Researcher: The target is a thioesterase superfamily protein from Myxococcota: MSTPLPPLDGHLFGPGQPCFGCGPDHPYGFHLTFAREGDEIVTRFTPGDRYQGPPGIMHGGLVSTLADEVAAWALIGLLGKFGFTASFDAKLHKAVRIGVPLEGRSVITRDARRIVDVAVRIVQDGADAFTGSFRFVVLDQGGAERMLGGPIPDAWKRFCR

The starting nanobody is: EVQLVESGGGLVQPGGSLRLSCAASGFTDVYHFMSWVRQAPGKGLEWIGEISLGGTANYNPSLKSLVTISRDNSKNTLYLQMNSLRAEDTATYYCTALVIDISPYDQAEEYWGQGTTVTVSS

Folding the sequences together gives this model.
Amino acid sequence: MSTPLPPLDGHLFGPGQPCFGCGPDHPYGFHLTFAREGDEIVTRFTPGDRYQGPPGIMHGGLVSTLADEVAAWALIGLLGKFGFTASFDAKLHKAVRIGVPLEGRSVITRDARRIVDVAVRIVQDGADAFTGSFRFVVLDQGGAERMLGGPIPDAWKRFCR
Amino acid sequence: EVQLVESGGGLVQPGGSLRLSCAASGFTDVYHFMSWVRQAPGKGLEWIGEISLGGTANYNPSLKSLVTISRDNSKNTLYLQMNSLRAEDTATYYCTALVIDISPYDQAEEYWGQGTTVTVSS
Repeated sequence: MSTPLPPLDGHLFGPGQPCFGCGPDHPYGFHLTFAREGDEIVTRFTPGDRYQGPPGIMHGGLVSTLADEVAAWALIGLLGKFGFTASFDAKLHKAVRIGVPLEGRSVITRDARRIVDVAVRIVQDGADAFTGSFRFVVLDQGGAERMLGGPIPDAWKRFCR
Repeated sequence: EVQLVESGGGLVQPGGSLRLSCAASGFTDVYHFMSWVRQAPGKGLEWIGEISLGGTANYNPSLKSLVTISRDNSKNTLYLQMNSLRAEDTATYYCTALVIDISPYDQAEEYWGQGTTVTVSS
């Protein structure tokens, strides 16, 4: 009997998740949570002061980190798979403002089973602030352990098939 | 240089069996997945299944009862066993490899053979 995966957050990977993006207890991270809306994955986030680059503006690298997390959760939430980021391109159309809510959305644009492409949009104040295309490599357990140089946590194994 | 060479195609009667081979070279020590994909005349590509370097096979659910994928690592050769063949199995069968360089940069490269043709006809 299969069970859907709600809620979509870092607890799916077990306790003590170190991820900056989705780790529920990360001391400095985004603590992102996600929802499935049709064929899309959505997160909502209000950037705090600690994420500034220029005054009042979210650091562009951290915007890209946020986008990468939203992209990875397309694989987790829609495919039940964990992907390693292989490459991405990004366009930062406008500054992301600190203290202003944003919405991140991702959709799978290509599923070639072990190579998955994902498009991401981050919207703030009704306009695209970020768009990007992400490519993920999906490994089975053997491949993931080889990449990481050791065993993976048990909670991760169901996503590495 | 990576090379994939399929063989074993040909004419076979309905209900018959056929084993395809794919001789692979150029990536013996690198993690990879090998796959079979087919294309019937006038149709799109249909993924049949894959096998990892460790020998774990995964199949297209609609074809799982009809095919078996195996490999012989000593010969670096991938096999596709097909049984109870039907006219609709007439297609060009491709061997593919996704080669993953587990260096500081995770790079994935996809390679294709030239294909071998299977015709199922009386």

Modeller: The complexes are modelled, so structures and binding outcomes alike are predictions, not measurements.

Researcher: Numbering each chain sequentially, what does D106L in the binder's CDR3 do?

Modeller: It gives a better predicted binder and becomes the template. Aspartate only grazes target F84, A86, V137 and M147, whereas leucine settles against F84 and A86. This nonpolar patch probably suits a hydrocarbon better than a charge that prefers water.

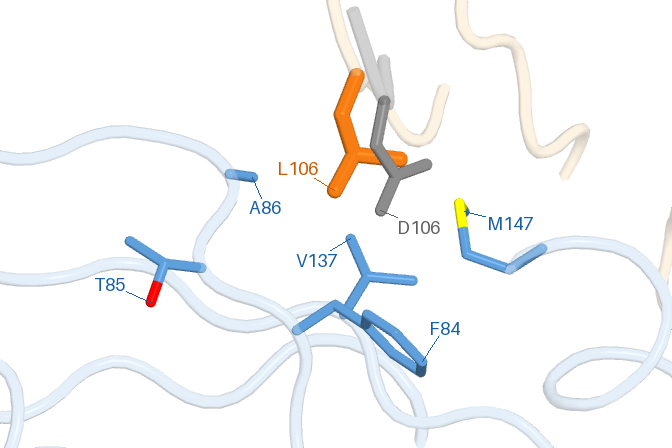
D106L beside target F84, A86, V137 and M147, with the old side chain gray, the new orange and the target blue. Each close-up shows one of several predicted models, with close polar atoms joined by dashes; the description keeps to bonds found in a majority of the models.

Researcher: What about E50W/L98Q, in CDR2 and CDR3?

Modeller: That mutant is far inferior by the score. In the template, E50 forms a salt bridge with target R114, and L98 lies against target R114 and I115. Losing both the charge pair and the nonpolar cover could be costly, but the mutant cannot be placed reliably.

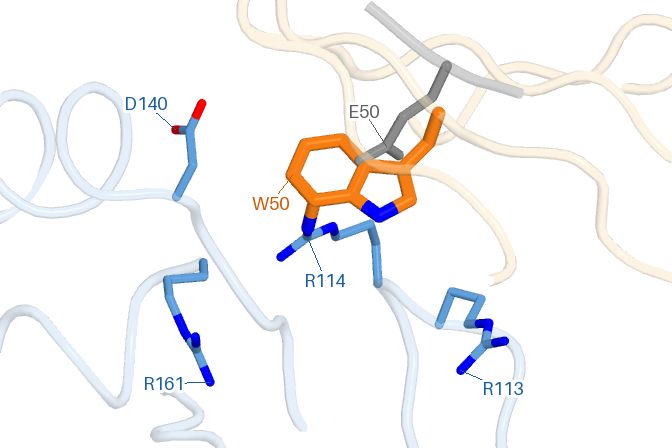
E50W near target R113, R114 and D140.

Researcher: And I100W alone, in CDR3?

Modeller: It is expected to reduce affinity sharply. Isoleucine rests on target V137 and L139. No dependable binding arrangement emerges with tryptophan, suggesting that its double ring is too bulky here.

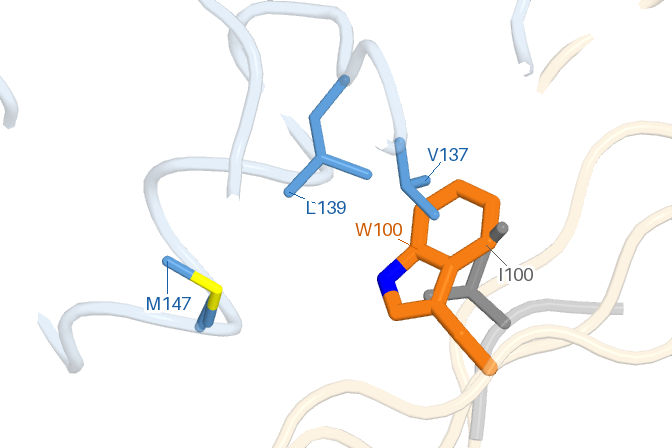
I100W beside target V137, L139 and M147.

Researcher: How does Y31F/F33Y/G54S/Q107Y fare, spanning all three loops?

Modeller: It is a much poorer predicted binder. Without its hydroxyl, CDR1 residue 31 loses hydrogen bonds to target D140 and the G143 backbone. Y33 gains bonds to D140, but binder S52 loses its own. Positions 54 and 107 make no lasting contact either way, so the rearrangement around D140 is the likelier cause.

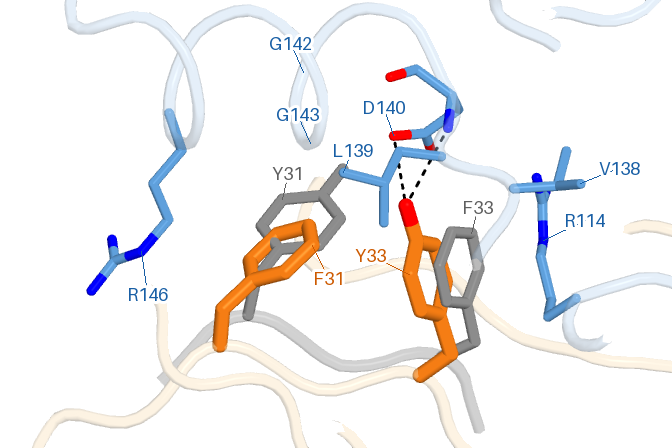
Y31F and F33Y with target R114, L139, D140 and G143.

Researcher: What happens with Y31H/E50D?

Modeller: A large reduction in affinity is expected. D50 keeps the salt bridge to target R114. Histidine hydrogen-bonds to target R146 but lacks tyrosine's bonds to D140 and G143, perhaps because it is shorter. Binder D29 also loses its backbone bond to R146.

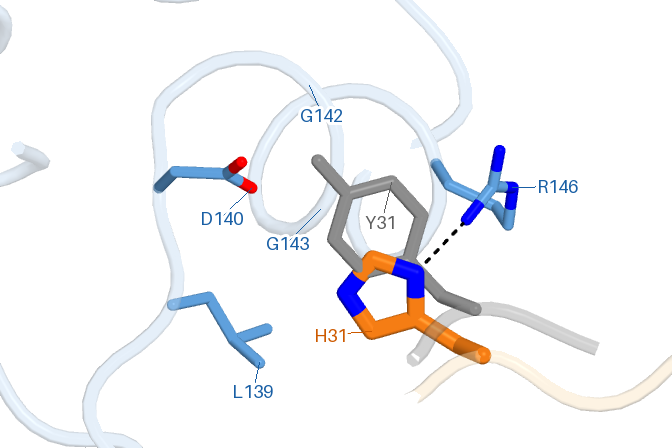
Y31H beside target D140, G143 and R146.

Researcher: And V30D/F33Q/L53E/I100Y?

Modeller: By the score it is far inferior, and its placement is uncertain. It removes the F33 ring from target R114, L139 and D140, and again puts a large aromatic at 100. V30 and L53 only brush target R146 in the template. No single substitution can be blamed.

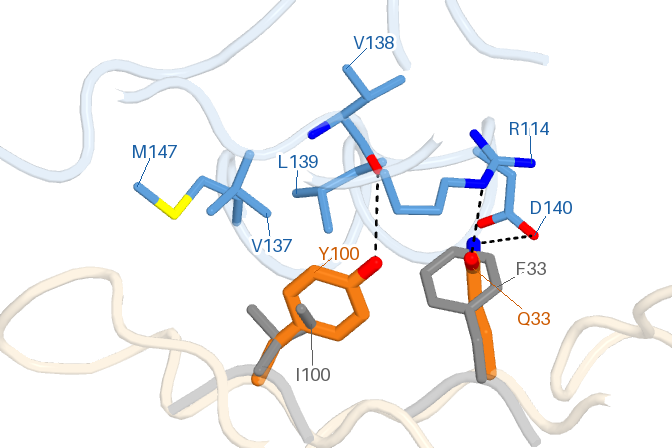
F33Q and I100Y near target R114, V137, L139 and D140.

Researcher: What of E50W/I100V/I102L/L106T?

Modeller: This is a far poorer predicted binder, with no trustworthy pose. It gives up the acid facing target R114 and alters the CDR3 side chains covering target V137, L139, M147, F84 and A86. Either change might contribute.

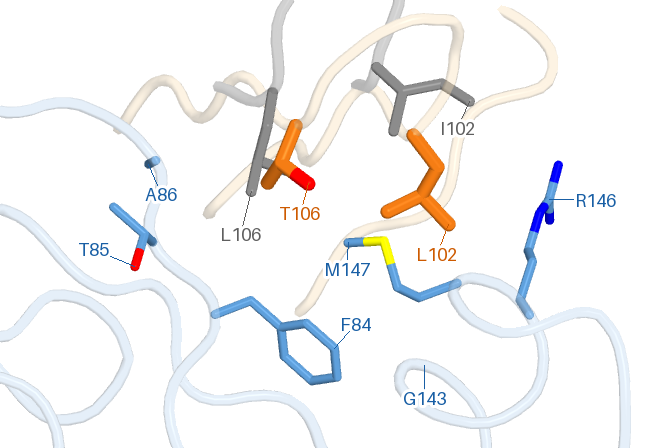
L106T and I102L near target F84, A86 and M147.

Researcher: What does L53E/A57T do in CDR2?

Modeller: It is expected to enhance affinity, and both substitutions enter the template. Where leucine hardly reaches target R146, glutamate forms a salt bridge. Binder T56 gains a hydrogen bond to target D140, and the backbone bond to R146 passes from binder D29 to V30. Residue 57 makes no steady contact, so E53 is the plausible contributor, though it is not isolated.

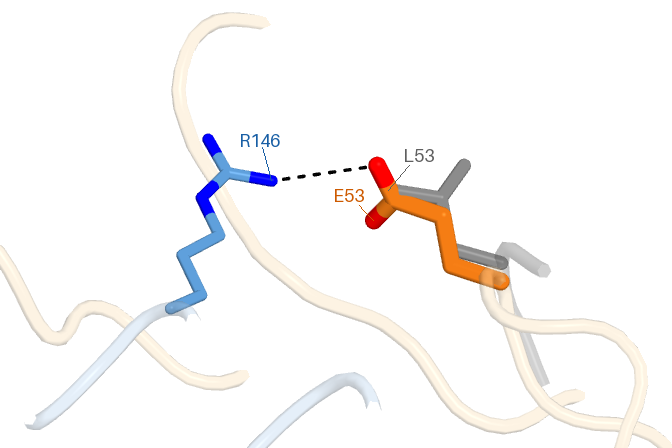
L53E beside target R146.

Researcher: On that template, how does V30S/Y31D/F33Y/I102F compare?

Modeller: It is much inferior by the score. D31 pairs with target R146, but that arginine loses its bonds to binder residues 30 and 53. Target D140 gains Y33 as a hydrogen-bond partner while losing binder residues 31, 52 and 56. F102 lies against target L139 and M147. The disrupted polar network probably dominates.

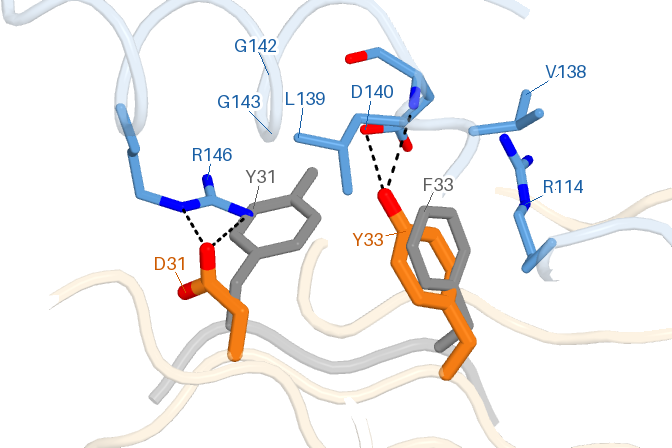
F33Y and Y31D with target D140, G143 and R146.

Researcher: And Y31F/F33Y/L106I/Q107G?

Modeller: Expected affinity is greatly reduced. I106 touches the same target residues as leucine, and position 107 stays out of contact. Binder residues 31, 52 and 56 again stop hydrogen-bonding to target D140, which points toward the CDR1 pair.

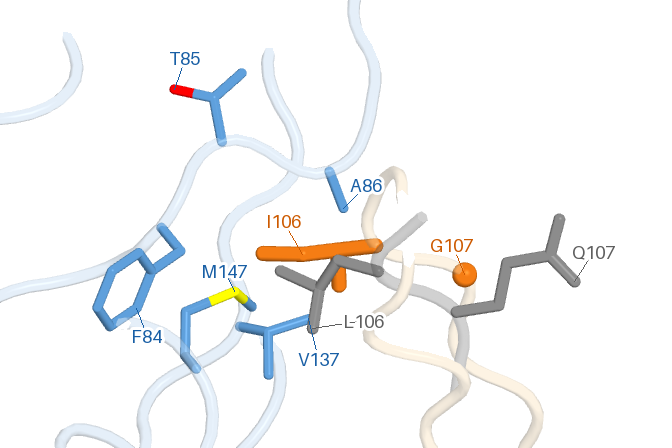
L106I and Q107G with target F84, A86, V137 and M147.

Researcher: What about L98I in CDR3?

Modeller: It makes a poorer predicted binder. Isoleucine keeps the contact with target R114 and adds I115, yet binder T56 lets go of target D140. Branching nearer the backbone may shift the fit, but the local contacts do not explain the loss.

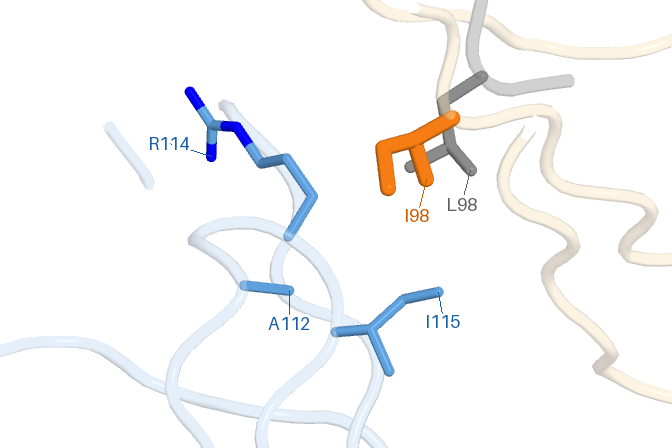
L98I beside target A112, R114 and I115.

Researcher: How does F33Y/N58D/I100T/A108V do?

Modeller: It is inferior by the score. D58 gains a salt bridge to target R113, V108 meets target I115 and V137, and Y33 bonds to target D140. However, the smaller, more polar T100 only skims target V137 and L139, and binder T56 loses D140. Those losses apparently outweigh the gains.

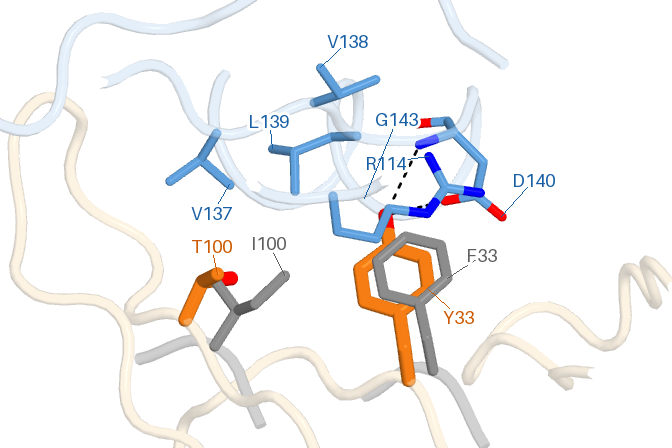
F33Y and I100T near target V137, L139 and D140.

Researcher: And V30T/N58S/I102F/Y105W?

Modeller: This mutant is superior by the score and becomes the template. In CDR3, Y105 has no stable contact, whereas tryptophan hydrogen-bonds to the target T85 backbone and lies against A86 and M147. F102 keeps isoleucine's contacts with target R146 and M147 and adds L139, which binder I100 relinquishes. T30 retains the backbone bond to R146, and S58 makes no steady contact. The aromatics probably help by covering more nonpolar surface, though all four substitutions arrive together.

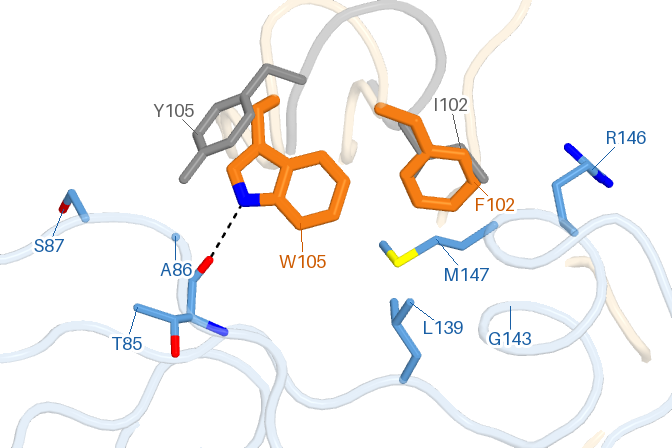
I102F and Y105W with target T85, A86, L139, R146 and M147.

Researcher: What does W105R do?

Modeller: It is expected to reduce affinity. Arginine merely grazes target A86, losing the T85 bond and the M147 contact. A flexible, charged chain seems a poor replacement for the flat indole ring.

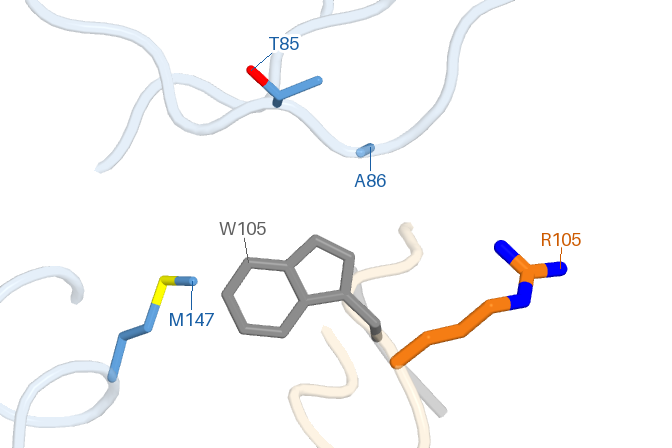
W105R beside target T85, A86 and M147.

Researcher: What about E50D/S52N/E53A/F102R?

Modeller: The result is a much poorer predicted binder. D50 and N52 preserve the links to target R114 and D140. A53, though, cannot pair with target R146, and R102 abandons target L139, R146 and M147, while binder W105 slips off target A86. Removing an acid and adding a positive charge near R146 probably compounds the lost packing.

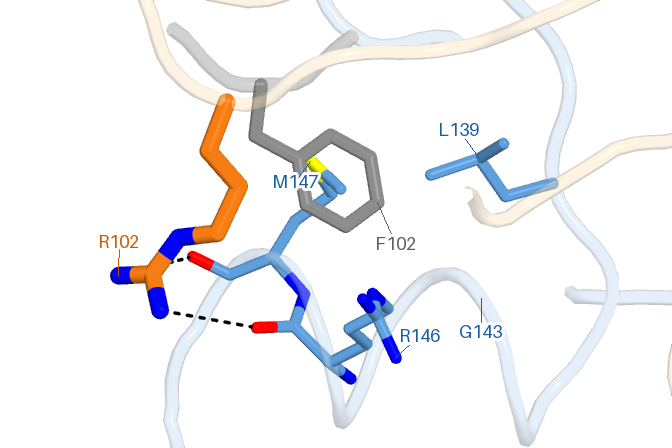
F102R near target L139, R146 and M147.

Researcher: And W105Q?

Modeller: By the score it is inferior to the template. Glutamine can donate a hydrogen bond, yet it holds none of tryptophan's contacts with target T85, A86 and M147. As with arginine, this suggests that the ring supplies packing and positions the donor.

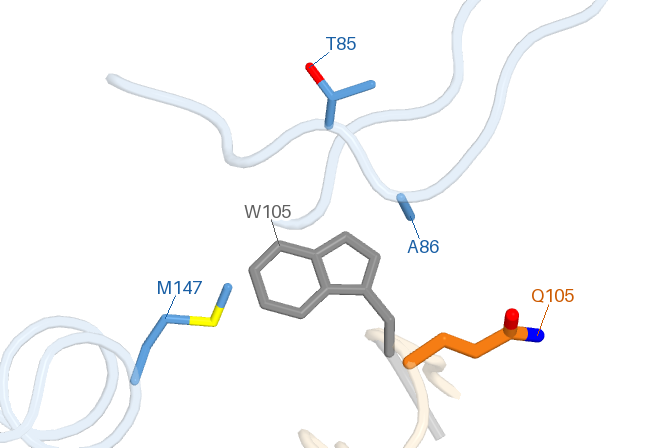
W105Q beside target T85, A86 and M147.

Researcher: Which design is best overall?

Modeller: The one carrying V30T/L53E/A57T/N58S/I102F/Y105W/D106L, a far better predicted binder than the start, with a confidently modelled interface: EVQLVESGGGLVQPGGSLRLSCAASGFTDTYHFMSWVRQAPGKGLEWIGEISEGGTTSYNPSLKSLVTISRDNSKNTLYLQMNSLRAEDTATYYCTALVIDFSPWLQAEEYWGQGTTVTVSS

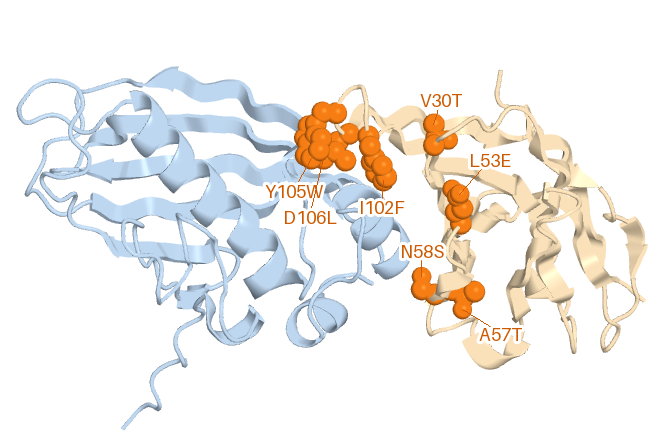
The whole final complex, with the target pale blue, the binder pale orange and side chains that differ from the start as orange spheres.

Researcher: What does this target want from a binder?

Modeller: The predictions favor a hydrophobic CDR3 over target F84, A86, V137, L139 and M147: leucine rather than aspartate at 106, tryptophan at 105 and probably phenylalanine at 102. Shape appears to matter too, with isoleucine preferred to tryptophan at 100, and leucine to isoleucine at 98.

On the polar side, they favor acids at binder positions 50 and 53, facing target R114 and R146. Target D140 takes hydrogen bonds from binder Y31, S52 and T56, with F33 packed alongside. Every mutant replacing Y31 fares much worse, although each carries other substitutions.

They argue against large aromatics at 100, charged or strongly polar side chains on the nonpolar patch, and new contacts gained at the expense of the network around target D140.